The target is a DUF3575 domain-containing protein from Flavobacterium.

Target sequence: MKKIYVLFLLSAHTIFAQDFSVEKSTFSFQTGLVGFWLNNESRLSDKFTLRTEIGLDVFTQKDNDKNPDFDALVPVITFEPRWYYNLEKRGTDGKNIHNNAANFVTLMVSYRPDWFVITGVENAYLNHQVAVVPKWGIKRNIGKSDFNYELGAGLGYNFMLNKKHSFDDSGEVWLDLHARIGYTFKSSRKK

Starting minibinder: EEHSFLSLLRILSRVLVVLVVAYKNGFSREQIKIAVFVAFVQIAIEDEIEEEEEEEERRRRRR

This is the structural model for those sequences.
Amino acid sequence: MKKIYVLFLLSAHTIFAQDFSVEKSTFSFQTGLVGFWLNNESRLSDKFTLRTEIGLDVFTQKDNDKNPDFDALVPVITFEPRWYYNLEKRGTDGKNIHNNAANFVTLMVSYRPDWFVITGVENAYLNHQVAVVPKWGIKRNIGKSDFNYELGAGLGYNFMLNKKHSFDDSGEVWLDLHARIGYTFKSSRKK
Amino acid sequence: EEHSFLSLLRILSRVLVVLVVAYKNGFSREQIKIAVFVAFVQIAIEDEIEEEEEEEERRRRRR
Repeated sequence: MKKIYVLFLLSAHTIFAQDFSVEKSTFSFQTGLVGFWLNNESRLSDKFTLRTEIGLDVFTQKDNDKNPDFDALVPVITFEPRWYYNLEKRGTDGKNIHNNAANFVTLMVSYRPDWFVITGVENAYLNHQVAVVPKWGIKRNIGKSDFNYELGAGLGYNFMLNKKHSFDDSGEVWLDLHARIGYTFKSSRKK
Repeated sequence: EEHSFLSLLRILSRVLVVLVVAYKNGFSREQIKIAVFVAFVQIAIEDEIEEEEEEEERRRRRR
């Protein structure tokens, strides 16, 4: 009896799992006004993905008053669980949802390691830091191609992780403006 | 198809114009970021309008 009931429920869930889901896996290259990024976006469920991203971003180091601020290209590792909240609606409306083209909310977690910086300032270094940024955005395809753009914004907080260089404020408010254009060059689908 | 290629060129041209204008006027990095962000907002609005027009056309054809 219960096994038949479970099979019926599973069948109903299968019916609701139409073709309107995020891609199983995508690989993309993106660039914004500043920065170069490679990412993978893997399906966690029909509307949720985990985006894992590495890249080089421009970062302005604010240091003590004996050194001027400097600009650098720094490595960034980012994890973003994304909820594509309107994917199903866009699909039923016949809109392009290829490669997760929909609107999303996320909690962006970005780590800036102290591995290296690319700058013209000698003896520059970056304290490793973590930003946690709730963010809203959209992803759209350009025409019917695998080129895309993304746009979004978020407000969160950035934590300095080096305890020996702790300030009274061990973090600061972080505004993230997200604007990217890119190309998705691999979408892992069941054939 | 060729429509997708024209769309890509249109977007790239718009972003390039914003960058050139910002460069010629000596915009700061933050001003350039904001200008590019605004350009993307405009692109997204135009895409939304096009998608709604396509949706309306599909509804009419389903009669």

All structures and binding outcomes here are computational predictions, and none has been measured.

What does S4K do to the starting design? It is predicted to diminish binding. Binder Ser4 hydrogen-bonds to the backbone of target Lys144, whereas the lysine candidate cannot be placed reliably. A positive charge may be unwelcome so near Lys144.

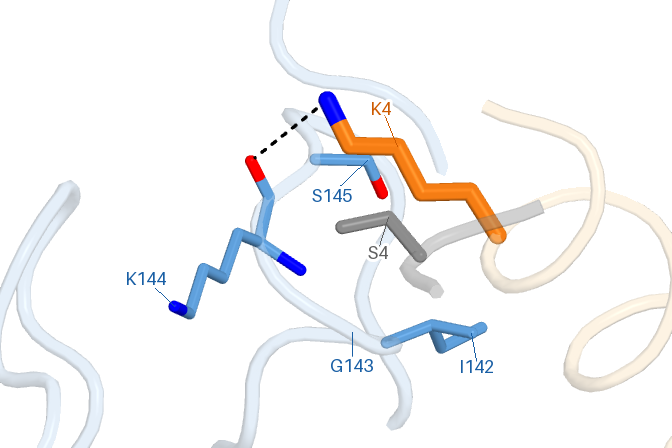
S4K near target Gly143 and Lys144, with the old side chain gray, the new one orange and target residues blue. Here and below, any dashes link polar atoms that lie close in one sampled model; the text follows the consensus of the predictions, so the two can differ.

How does F40A fare? The calculation strongly disfavors it. Phe40, in the binder's second helix, lies against target strand residues Tyr149, Ala179, Arg180 and Ile181. With alanine no dependable complex emerges, probably because a methyl group cannot cover this largely nonpolar patch.

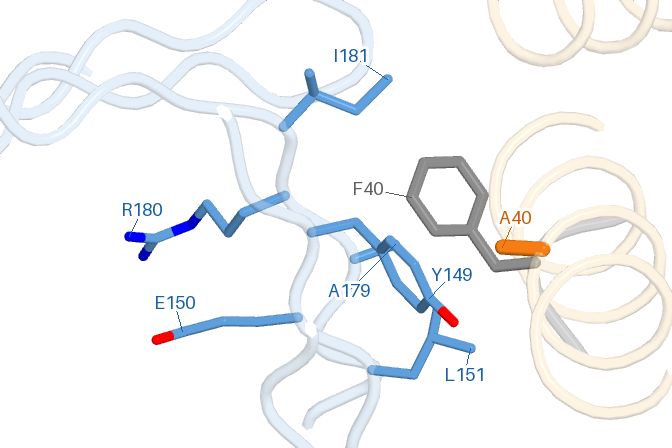
F40A with target Tyr149, Ala179, Arg180 and Ile181.

What about I11Y+F37M? This candidate is less likely to bind, by the model. Binder Ile11 rests on target Ile142, and binder Phe37 on target Leu151, Gly152, Ala153 and Leu177. After the mutations the binder's position is uncertain. Tyrosine may crowd the first site or methionine underfill the second, but their effects cannot be separated.

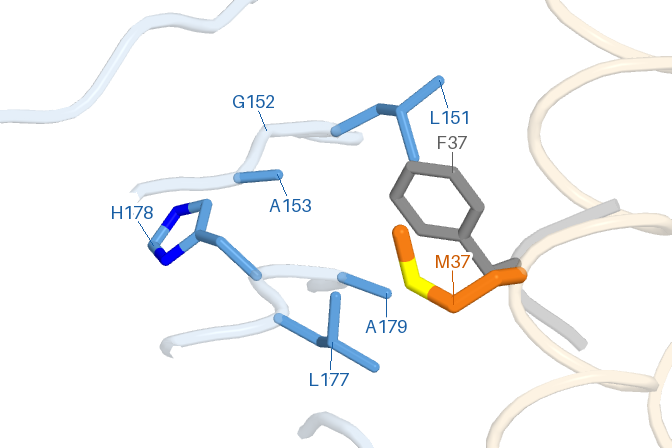
F37M with target Leu151, Gly152, Ala153 and Leu177.

What follows from F37W+E48R? Predicted binding falls sharply, leaving no trustworthy arrangement. Tryptophan may be too bulky for the Phe37 site, while arginine puts a positive charge where binder Glu48 forms salt bridges with target Lys95 and Arg140. Either could be responsible.

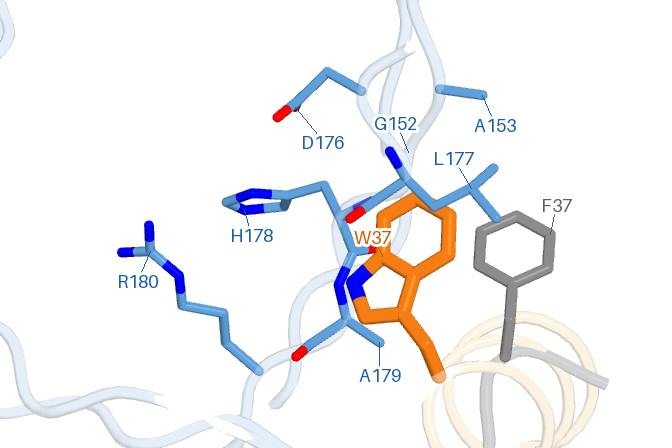
F37W, laid onto the earlier design's pose, with target Gly152, Leu177 and His178.

How does the model judge F37V+V41I? The pair is far less likely to bind, by the model. Binder Phe37 and Val41 both touch target Leu151, and the candidate has no clear docking position. Isoleucine's extra carbon probably cannot replace a lost ring, though neither mutation is tested alone.

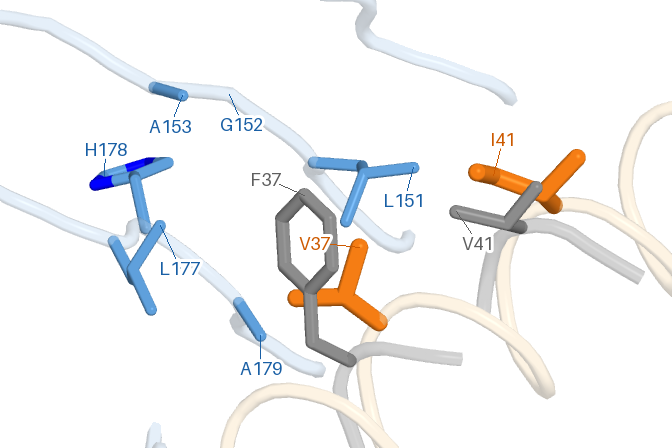
F37V+V41I with target Leu151, Gly152 and Leu177.

What happens with S4Y? Predicted binding is about the same, and the starting design remains the running best. Tyrosine trades the hydrogen bond to target Lys144 for packing on Gly143 and Ser145. Binder Ile11 also reaches target Tyr149 and Ile181, while binder Arg29 loses its hydrogen bond to target Thr60. Serine's bond therefore seems replaceable, which fits charge being the trouble with S4K.

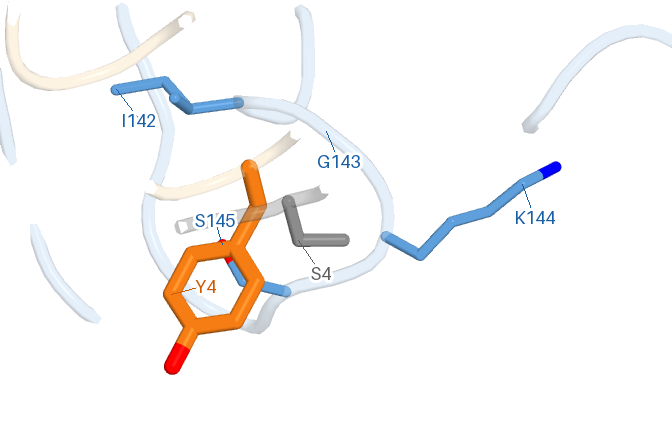
S4Y with target Gly143, Lys144 and Ser145.

Where does R29Y lead? It is favored by the calculation and becomes the running best. Early in the binder's second helix, arginine's hydrogen bond to target Thr60 gives way to tyrosine packing against Asp71. A broad, less flexible ring may suit this edge of the site.

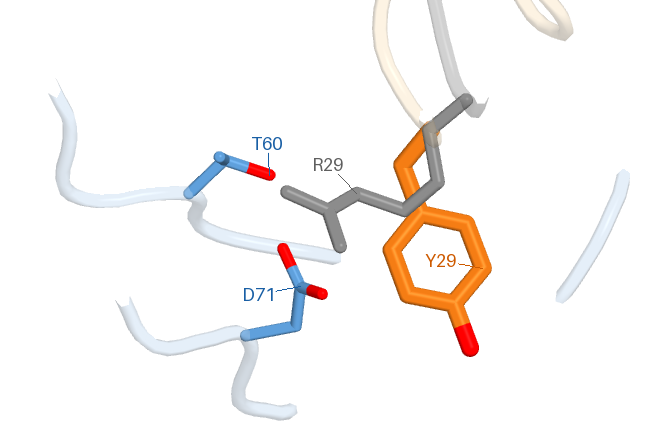
R29Y with target Thr60 and Asp71.

What does D47I+E51W do to the running best? It is predicted to diminish binding greatly. Binder Asp47 hydrogen-bonds to and leans on target Tyr149, while binder Glu51 pairs with target Arg90 and touches Lys95. Without these acids, no reliable complex is found. Hydrophobic replacements probably suit this positive region poorly, although each one's share is unknown.

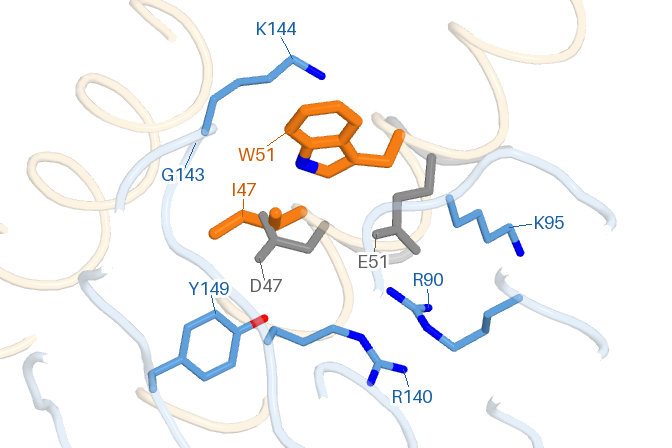
D47I+E51W, laid onto the earlier design's pose, with target Arg90, Lys95, Arg140 and Tyr149.

And D47N? This candidate is less likely to bind, by the model. Asparagine keeps the hydrogen bond to target Tyr149 but not the packing. Binder Phe40 also loses target Ile181, and binder Glu48 its salt bridge with target Lys95. Since asparagine resembles aspartate in shape, the negative charge itself appears useful.

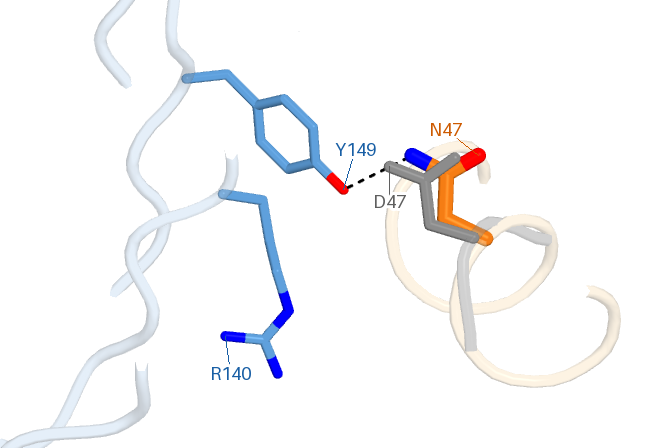
D47N with target Arg140 and Tyr149.

What is the effect of V18A? The calculation disfavors it. Neither valine nor alanine at this position in the binder's first helix consistently touches the target, so the contacts offer no explanation. Valine might support the binder's own fold.

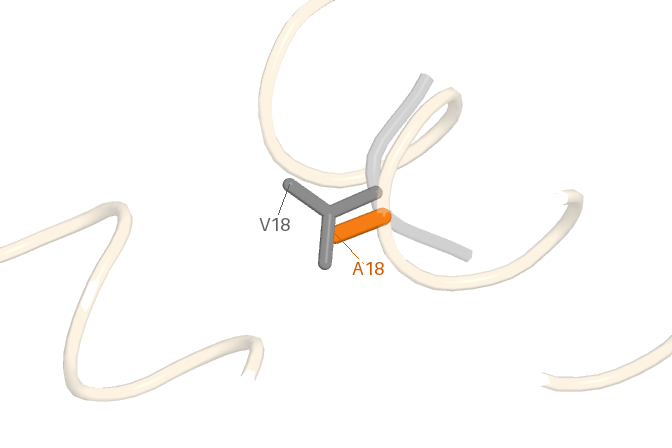
V18A, with no target residue close enough to be drawn.

How does E55K fare? It is predicted to boost binding and is carried forward. Binder Glu55 sits against target Asp93, acid beside acid. Lysine keeps the packing and forms a salt bridge, which plausibly outweighs its new proximity to positive Lys89 on the target. Binder Tyr29 and Phe40 also gain contact with target Leu33 and Leu151, respectively.

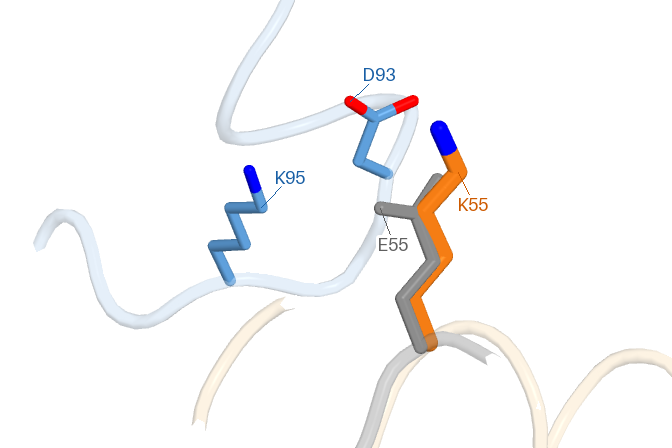
E55K with target Asp93 and Lys95.

What comes of V41M+E52D? Predicted binding is essentially unchanged, so neither mutation is kept. Methionine retains valine's contact with target Leu151 and extends to Trp136, while aspartate preserves glutamate's salt bridge with target Lys95. Binder Glu48 gains a bridge to target Arg90, but binder Asp47 stops packing on target Tyr149. Added contacts need not bring a net benefit.

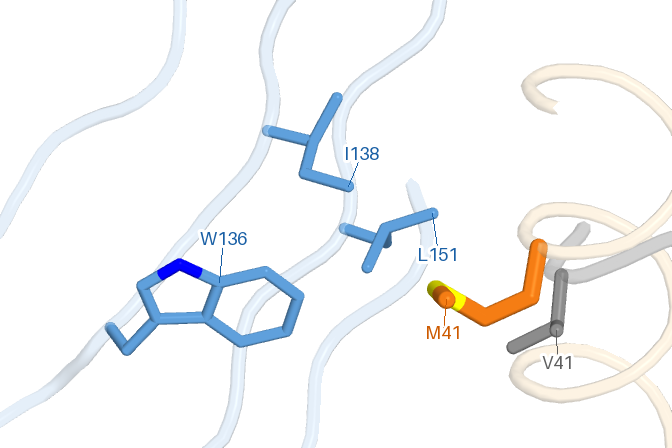
V41M with target Trp136, Ile138 and Leu151.

What about F37Q? This candidate is much less likely to bind, by the model. Binder Phe37 covers target Leu151, Gly152 and Leu177, and with glutamine the placement becomes unreliable. This single mutation isolates the position and suggests that a flexible polar chain cannot stand in for a flat ring.

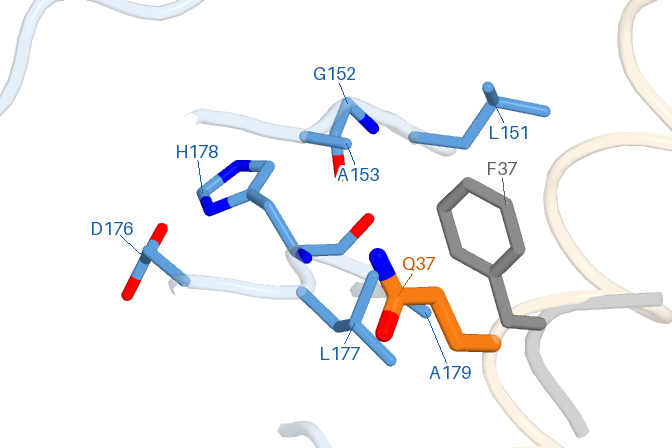
F37Q, laid onto the earlier design's pose, with target Leu151, Gly152 and Leu177.

How does A44V turn out? It is heavily disfavored by the calculation. Binder Ala44 nestles against target Tyr149, and valine yields no convincing complex. There is probably too little room for a branched side chain, and valine also suits helices less well.

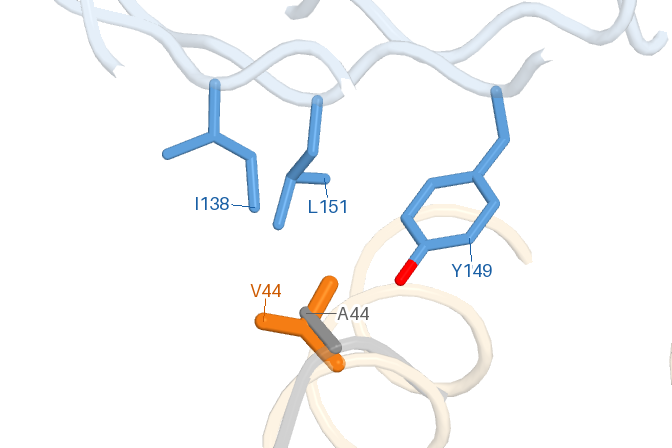
A44V with target Ile138, Tyr149 and Leu151.

What does E2D+S7R do? The pair is predicted to boost binding and joins the running best. Binder Glu2 has no lasting target contact, but aspartate settles against target Lys144, a reasonable neighbor for an acid. Binder Arg7, like the serine before it, only grazes target Ile142 and Gly143. The visible gain is at position 2, but neither mutation can be credited alone.

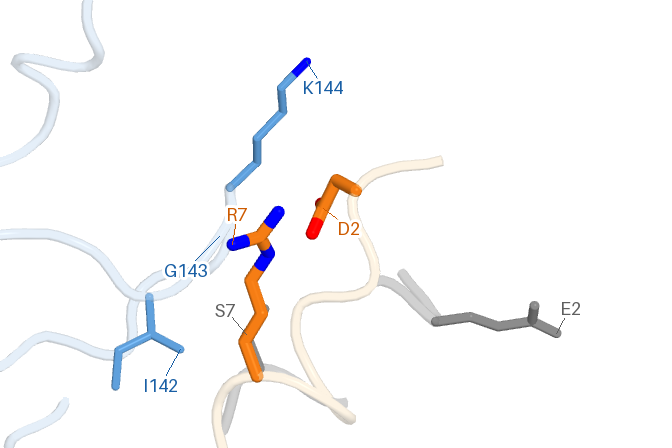
E2D+S7R with target Ile142, Gly143 and Lys144.

What results from V21D+F37Y? The candidate is more likely to bind, by the model, and both mutations are kept. Binder position 21 has no regular target contact before or after. Tyr37 keeps the ring's packing on target Leu151, Gly152 and Leu177, adds His178, and hydrogen-bonds to the Gly152 backbone.

Elsewhere, binder Asp2 gains a hydrogen bond to the target's Lys144 backbone, and binder Glu48 a salt bridge with target Arg140. Binder Tyr29 loses its packing on target Leu33, and binder Phe40 leaves target Leu151 and Ile181. Tyrosine's added hydroxyl is an appealing explanation for the improvement, but V21D may contribute too.

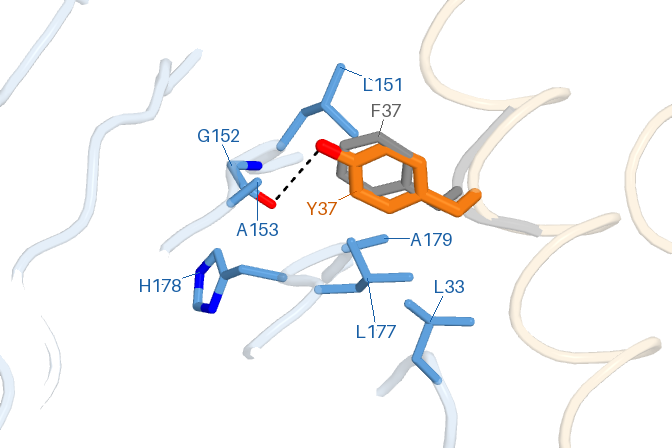
F37Y with target Leu151, Gly152, Leu177 and His178.

The best design overall carries E2D+S7R+V21D+R29Y+F37Y+E55K. It is far more likely to bind than the starting design, by the model, and its interface is predicted with confidence.

Final sequence: EDHSFLRLLRILSRVLVVLVDAYKNGFSYEQIKIAVYVAFVQIAIEDEIEEEEEKEERRRRRR

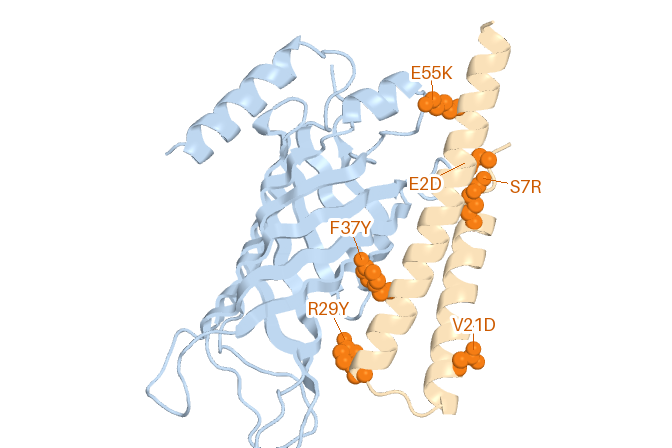
The final complex, with the target pale blue, the binder pale orange and side chains that differ from the start as orange spheres.

What, then, does this target want from a binder? The predictions favor aromatic rings on its strands: Tyr37 over target Leu151, Gly152 and Leu177, and Phe40 over target Tyr149 and Ala179, with a small alanine at binder position 44. Binder Tyr29 extends the interface, finally packing on target Val34 and Val58 and hydrogen-bonding to the Leu33 backbone. Binder Leu8 and Ile11 supply nonpolar cover for target Ile142, while binder Asp2 and Ser4 hydrogen-bond to the target's Lys144 backbone.

Farther along the second helix, the predictions favor matched charges. Binder Asp47 hydrogen-bonds to target Tyr149, binder Glu48, Glu51 and Glu52 pair with target Arg140, Arg90 and Lys95, respectively, and binder Lys55 meets target Asp93. On the binder, they argue against glutamine at 37, alanine at 18 or 40, valine at 44, lysine at 4 and removing the charge at 47. Methionine, tryptophan or valine at 37 and loss of the acids at 48 or 51 also look risky, though these are tested only alongside other mutations.